# A minibinder for an Fe-S metabolism associated domain

The binder covers a surface of the Fe-S metabolism associated domain-containing protein from Chloroflexota. On this target, a helical stretch mixes glutamates with hydrophobic side chains, near a proline-containing loop and a segment bearing valine, leucine, serine and arginine.

Target sequence: MTQLPERLQEIIDDFAALEGQEKLEYLMELSEQLPPLPEWLAARRDEMDMVHECMTTVFVHATRDDDGRLTFYLDVPPESPTVRGYASILQQGLEGVTLPELLAVPTEFYLGLGLQQVLSGQRLTGIGAILAHIKRVGAGA

The binder has 64 residues and three helices.

Starting sequence: RRRISKRFARFMEKRNSKEYRKYILKLQQLLNALKSGKLSPEEKEAVEKEYDRVAYEYAKFLSQ

Predicted starting complex, target first:
């Protein structure tokens, strides 16, 4: 049985309290909360890893502190707010995790959010790949 | 475990507005079209783009 990072589990619990349209509303709210890239990274966007599996462009970067705890940076166009919302969930929910904690998150954890209620199958396939990419980037940090 | 975020509270405040209903109805129509199995690949692309456009405007509405 895999335990999720505490912040990620809290977000999942918030979604569990919502149905259909309410999940979409919350997802849109979270989309607005994705931080912009810091200037040092924005100037080097072409060096970030791109998630090719999405219909929209998603870039991922990670840093690791001296304690082995990870910070993730995600860049998603504002024109793709559902993907941005999911990216925001991951950015917030994975802040400060160690690599073992990151790797323990099930690739399919997003099904617990119930996003199939509000996203097309094509969109779900794309967002499903983002966590796998984050895991590869985190391992290389 | 139990918590109420500012984000969730803001959602609850806006749910009854006319603008909210307009956005949600449109997004649901587009999603239903995407799931219908009746769209060509070209039509699916156009509808996905329209979905994102409307979702973007909806996200801005929620942030007000």
């Amino acid at each position: 049985m895999t335990q999720l990072p505490e912040r990620l589990q809290e977000i999942i619990d918030d979604f569990a309290a919502l149905e259909g349209q309410e999940k979409l509303e919350y997802l849109m709210e979270l989309s607005e909360q994705l931080p912009p890239l810091p200037e040092w990274l924005a100037a080097r966007r072409d060096e970030m890893d791109m998630v090719h599996e999405c219909m929209t462009t998603v870039f991922v970067h990670a840093t690791r502190d001296d304690d082995g705890r990870l910070t993730f940076y995600l860049d998603v166009p504002p024109e793709s707010p559902t993907v941005r919302g999911y990216a925001s969930i991951l950015q917030q929910g994975l802040e400060g995790v160690t690599l073992p904690e990151l790797l323990a998150v099930p690739t399919e954890f997003y099904l617990g959010l119930g996003l199939q209620q509000v996203l097309s199958g094509q969109r779900l396939t794309g967002i499903g790949a983002i966590l796998a990419h984050i895991k590869r980037v985190g391992a290389g940090a | 475990r139990r918590r109420i975020s500012k984000r969730f509270a803001r959602f609850m405040e806006k749910r009854n507005s006319k603008e909210y209903r307009k956005y949600i109805l449109k997004l649901q129509q587009l999603l239903n079209a995407l799931k219908s199995g009746k769209l060509s690949p070209e039509e699916k692309e156009a509808v996905e783009k329209e979905y994102d456009r409307v979702a973007y405007e909806y996200a801005k509405f929620l942030s007000q």

All structures and outcomes here are computed predictions, so real binding may differ. Each candidate makes replacements in the working design, the best binder so far, and is compared with it.

## Helices 2 and 3 and the N-terminal loop

Problem: What does Leu31Gln, in binder helix 2, do to predicted binding?

Solution: It is reduced. Leu31 rests against target Val118, Leu119 and Ser120, whereas the glutamine candidate cannot be placed reliably on the target. This largely nonpolar patch probably prefers a hydrophobic partner. Leucine stays.

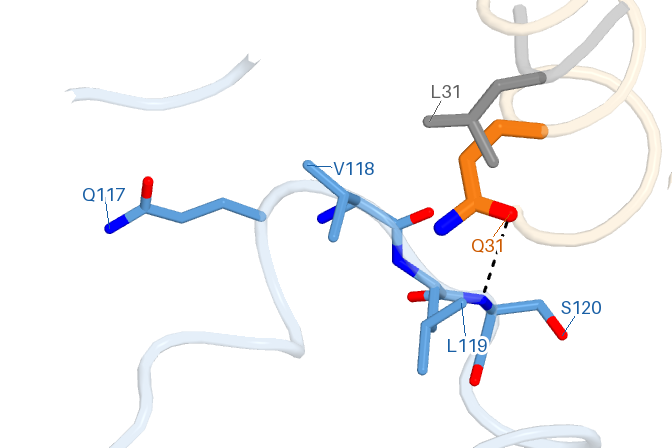
Leu31Gln beside target Val118, Leu119 and Ser120, with the old side chain gray, the new one orange and target residues blue. Dashes in these pictures mark polar contacts in a single prediction; only those that persist from model to model count as bonds in the text.

Problem: How does Tyr58Phe, in helix 3, compare?

Solution: It ranks higher and becomes the working design. Tyrosine lies against target Glu25 and Met28, phenylalanine against Leu24 and Glu25. Binder Phe8 also gains contact with target Tyr26. Without its hydroxyl, the ring may sit more comfortably beside the target's leucine.

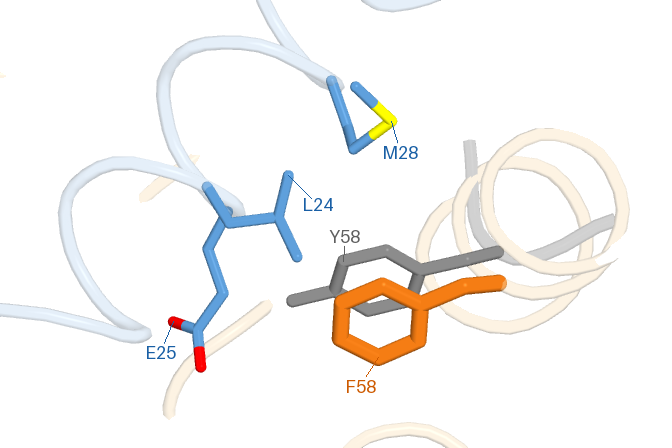
Tyr58Phe with target Leu24, Glu25 and Met28.

Problem: What follows from Ile4Tyr, in the N-terminal loop?

Solution: Predicted binding is essentially unchanged. Neither side chain makes a lasting contact with the target here, which may explain the tie. Isoleucine stays.

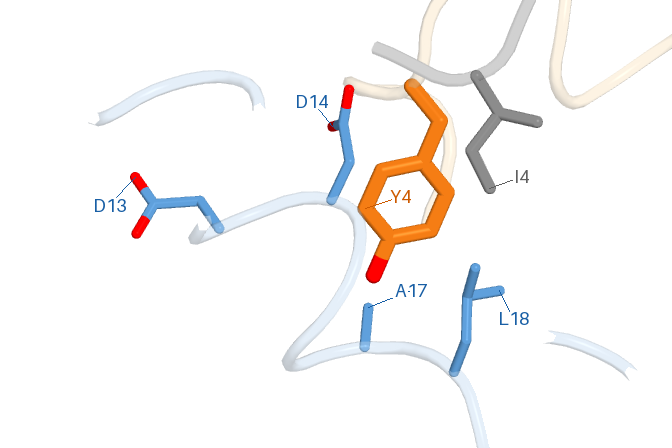
Ile4Tyr with target Asp13, Asp14, Ala17 and Leu18.

## Around the target's proline loop

Problem: How does Met12Arg in helix 1 fare together with Asp52Glu in helix 3?

Solution: Predicted binding is improved, and both are carried forward. Neither residue at position 12 steadily touches the target. Glu52 keeps aspartate's salt bridge to target Arg123, adds packing against Ser80, Thr82 and Arg123, and hydrogen bonds to Thr82's backbone and side chain. Its longer reach is a plausible cause, though neither replacement is tested alone.

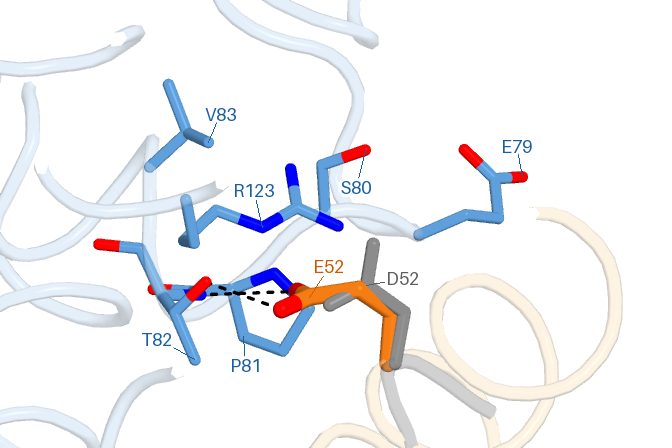
Asp52Glu with target Ser80, Pro81, Thr82 and Arg123.

Problem: Where does a candidate with Ile24Met in helix 2 and Tyr56Asp in helix 3 rank?

Solution: Far lower, so both are dropped. Met24 keeps isoleucine's contact with target Gln21 and adds target Leu24. Tyr56 lies against target Pro78 and Pro81, while Asp56 meets Glu79 and Pro81. Binder Glu48 also loses its salt bridge to target Arg123. Trading a ring that suits prolines for an acid beside another acid may be costly, but the methionine could contribute.

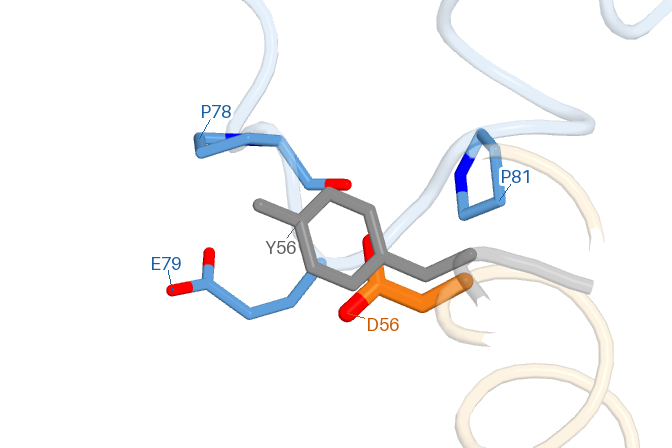
Tyr56Asp with target Pro78, Glu79 and Pro81.

Problem: What is the effect of Ala55Trp, in helix 3?

Solution: Predicted binding is greatly reduced. Alanine only grazes target Met28 and Pro81, while tryptophan presses against both, plus Leu24, Leu27 and Thr82. Meanwhile, binder Ile24 loses target Gln21 and binder Leu62 loses target Glu25. The bulky ring probably wedges the surfaces apart, and alanine stays.

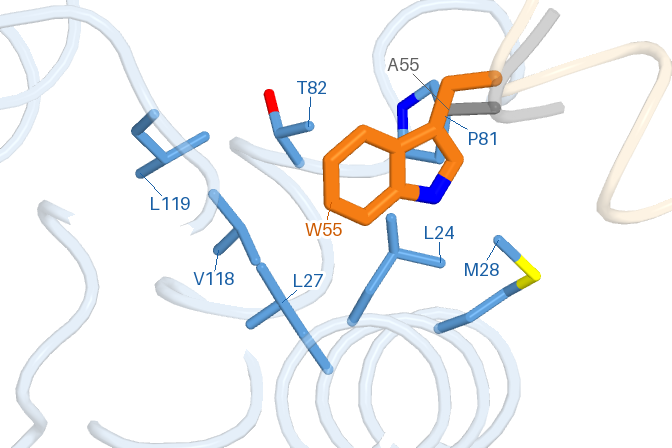
Ala55Trp with target Leu24, Leu27, Met28, Pro81 and Thr82.

## The target's Gln116 to Arg123 segment and its surroundings

Problem: How do Tyr20Trp and Lys35Tyr, both in helix 2, fare together?

Solution: The pair ranks lower and is set aside. Trp20 keeps tyrosine's hydrogen bond to target Glu25, but its packing shifts from Glu25 to Gln21. Tyr35 exchanges lysine's hydrogen bond to the target backbone at Gln116 for bonds at Leu119 and Gly121, and touches Leu119 and Ser120. These contacts do not readily explain the decline.

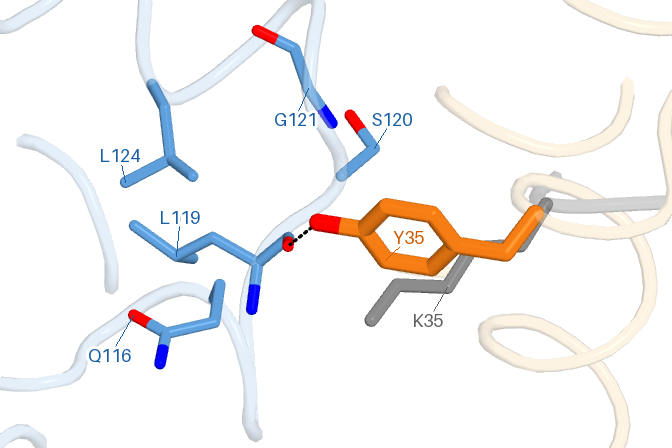
Lys35Tyr with target Gln116, Leu119, Ser120 and Gly121.

Problem: What happens with Lys44His and Glu48Phe, in helix 3?

Solution: Predicted binding is reduced, and neither is kept. His44 packs and hydrogen bonds with target Gln122, which lysine hardly reaches. Phe48 touches target Met55, Gln122 and Arg123, but lacks glutamate's hydrogen bond to Ser120 and salt bridge to Arg123. Those polar losses may outweigh the gains, although the replacements are not separated.

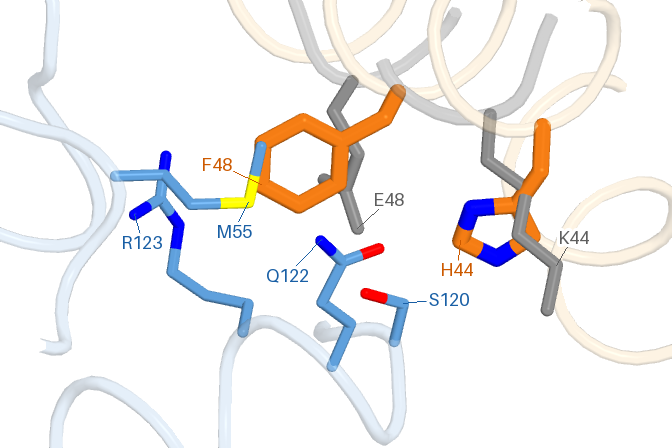
Glu48Phe and Lys44His with target Met55, Ser120, Gln122 and Arg123.

Problem: How does Phe8His in helix 1, combined with Tyr51Gln in helix 3, compare?

Solution: This candidate ranks lower, leaving the working design as it is. Phe8 sits against target Leu18 and Glu22, which histidine merely brushes. Gln51 hydrogen bonds to target Arg123, whereas tyrosine bonds to Val118's backbone, and binder Glu48 loses its salt bridge to that arginine. Either the looser packing or the rearranged polar contacts could be responsible.

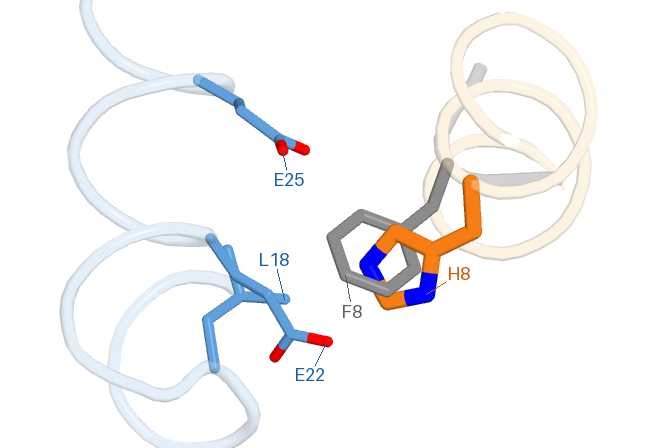
Phe8His with target Leu18, Glu22 and Glu25.

Problem: What does Leu31Phe do in helix 2?

Solution: It leaves predicted binding about the same. The ring keeps leucine's contacts with target Val118 and Leu119 and trades Ser120 for Gln117. Binder Tyr20 gains a hydrogen bond to target Gln21, while binder Lys35 loses its bond to target Gln116. Either hydrophobic side chain seems to suit this patch, and leucine remains.

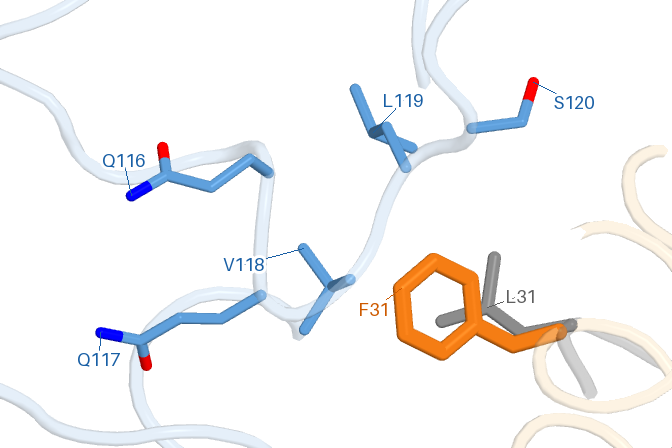
Leu31Phe with target Gln117, Val118, Leu119 and Ser120.

## The target's acidic face

Problem: Where does Ile4Phe, in the N-terminal loop, rank?

Solution: Higher, and it joins the working design. By now Ile4 contacts target Asp14, Leu18 and Tyr26, and phenylalanine keeps those partners. Binder Ser5 gains a hydrogen bond to target Glu29, and binder Arg7 and Phe8 gain contacts with target Glu32 and Glu25, respectively. The ring may fill this patch better and settle the loop. Tyrosine's earlier tie could reflect its hydroxyl, or a loop not yet engaged in that design.

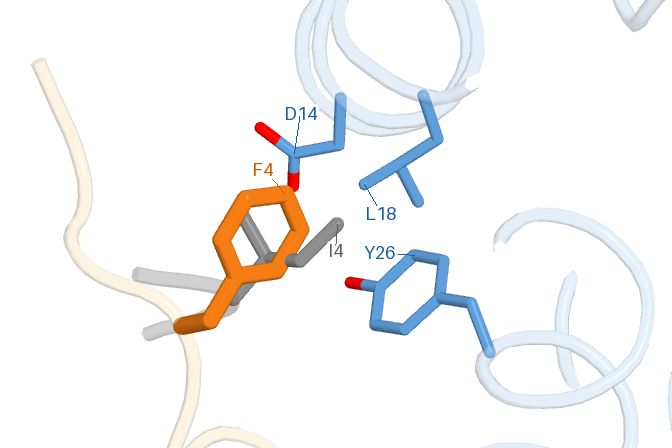
Ile4Phe with target Asp14, Leu18 and Tyr26.

Problem: What comes of Arg7Tyr, in binder helix 1?

Solution: Predicted binding is reduced. Arginine touches target Glu29 and Glu32, forming a salt bridge with Glu29. Tyrosine lies along target Glu25, Tyr26 and Glu29 and bonds to Tyr26's backbone. Binder Arg10 takes over the salt bridge, but binder Ser5 loses its hydrogen bond and binder Phe8 shifts from target Glu25 and Tyr26 toward Glu22. The ring probably disturbs its neighbours, and arginine stays.

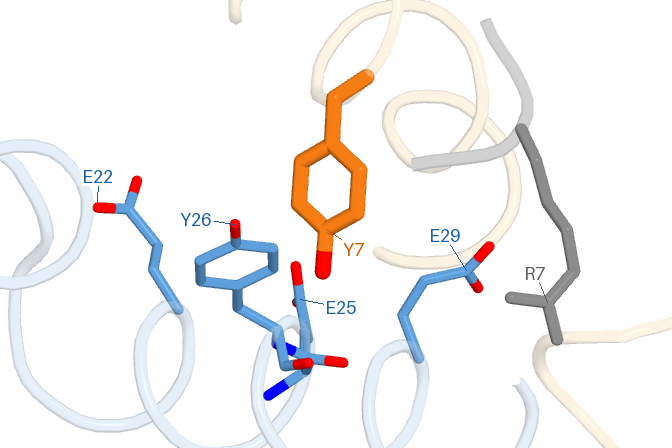
Arg7Tyr, with the old binder overlaid on the new pose, beside target Glu25, Tyr26 and Glu29.

## Polar contacts across the interface

Problem: How does Lys35Leu, in helix 2, fare?

Solution: It ranks about level, so lysine is retained. Leucine gives up the hydrogen bond to target Gln116's backbone and only skims Ser120, suggesting that this bond contributes little.

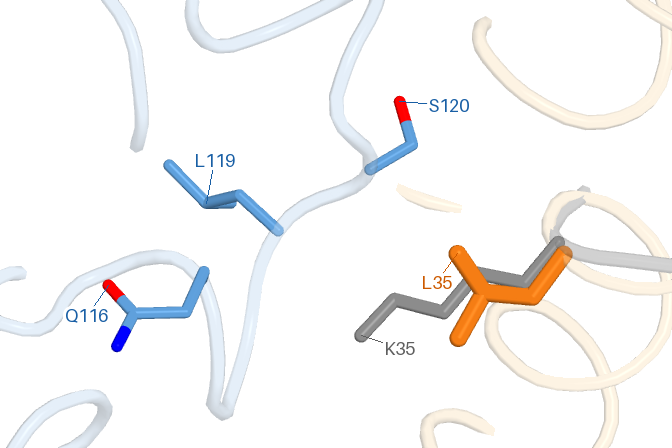
Lys35Leu with target Gln116, Leu119 and Ser120.

Problem: What is the effect of Glu52Ile, in helix 3?

Solution: Predicted binding is sharply reduced. Glu52 nestles against target Ser80 and Pro81, hydrogen bonds to Thr82 and pairs with Arg123. With isoleucine, no dependable arrangement of the complex emerges, probably because a nonpolar side chain cannot supply those polar bonds. Glutamate stays.

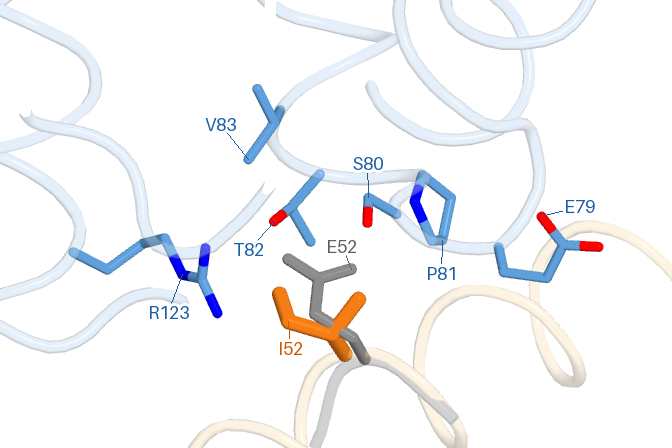
Glu52Ile, overlaid on the working design's pose, with target Ser80, Pro81, Thr82 and Arg123.

Problem: How do Phe11Ile and Arg15Gln, both in helix 1, compare?

Solution: Together they rank lower and are dropped. Phe11 spans target Glu25 and Glu29, while isoleucine reaches only Glu25. Arg15's salt bridges to target Glu22 and Glu25 give way to glutamine's hydrogen bond with Glu25. Binder Phe4, Ser5 and Arg7 also lose contacts. Lost coverage, lost charge or both may be responsible.

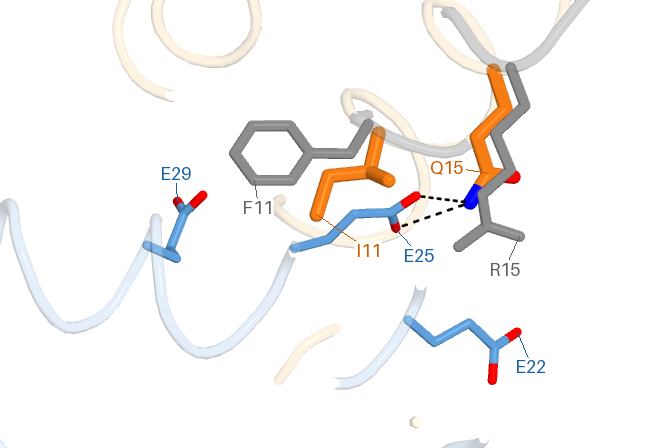
Arg15Gln and Phe11Ile with target Glu22, Glu25 and Glu29.

Problem: Where does Glu52Arg, in helix 3, rank?

Solution: Far lower, and glutamate remains. The candidate has no trustworthy placement, so its contacts are unknown. Reversing the charge presumably turns attraction to target Arg123 into repulsion and forfeits the hydrogen bonds to target Thr82.

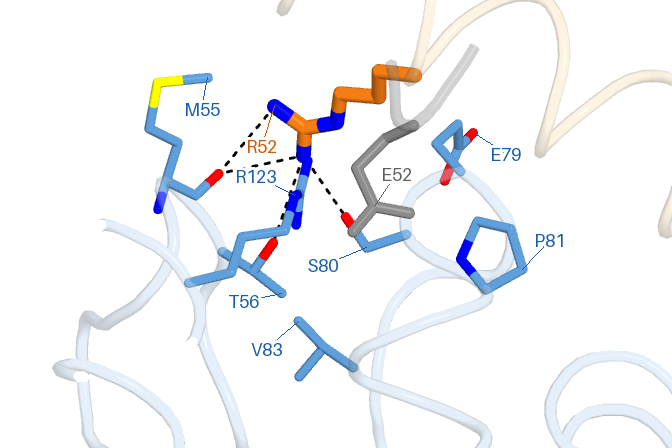
Glu52Arg with target Glu79, Ser80, Pro81 and Arg123.

Problem: What follows from Arg1Ala in the N-terminal loop together with Phe11Glu in helix 1?

Solution: Predicted binding is reduced, and neither is adopted. Arg1 scarcely meets target Glu10, and alanine has no stable contact. Glu11 puts a negative charge near target Glu25 and Glu29, where phenylalanine packs, and binder Phe4, Ser5 and Arg7 lose contacts. Repulsion is a likely cause, though it is not isolated.

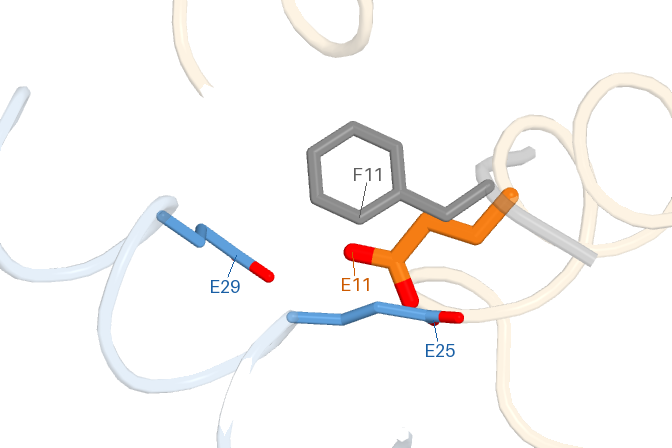
Phe11Glu with target Glu25 and Glu29.

## The whole interface

The best design carries Ile4Phe, Met12Arg, Asp52Glu and Tyr58Phe. It ranks far higher than the start, and its interface is predicted with confidence.

Final sequence: RRRFSKRFARFREKRNSKEYRKYILKLQQLLNALKSGKLSPEEKEAVEKEYERVAYEFAKFLSQ

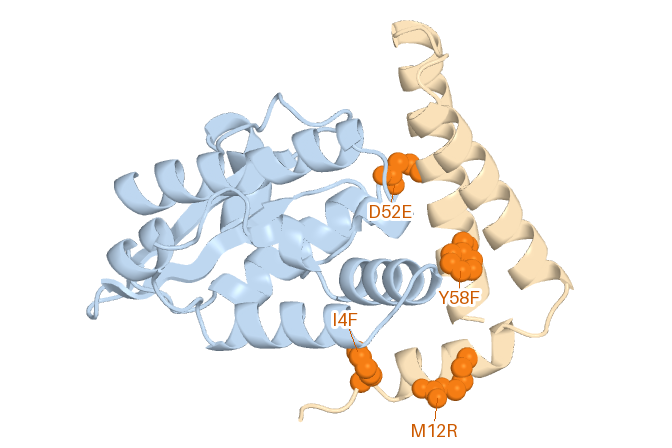
The final complex, with the target pale blue, the binder pale orange and side chains that differ from the start as orange spheres.

The predictions most clearly favor glutamate at binder position 52, where it reaches target Thr82 and Arg123. They also favor phenylalanine at binder positions 4 and 58, a hydrophobic leucine or phenylalanine at 31, a small side chain at 55, and arginine at 7 facing the target's glutamates. Paired replacements give less certain support for keeping the binder's charged Arg15 and Glu48 and its aromatic Phe8, Phe11, Tyr51 and Tyr56. Binder position 35 accepts either lysine or leucine.

The predictions disfavor a nonpolar or positive side chain at binder position 52, bulk at 55, a polar side chain at 31 and, probably, acids at 11 or 56 beside the target's own acids. Extra contacts from a large ring appear to be a poor trade when they displace those that neighbouring residues already make.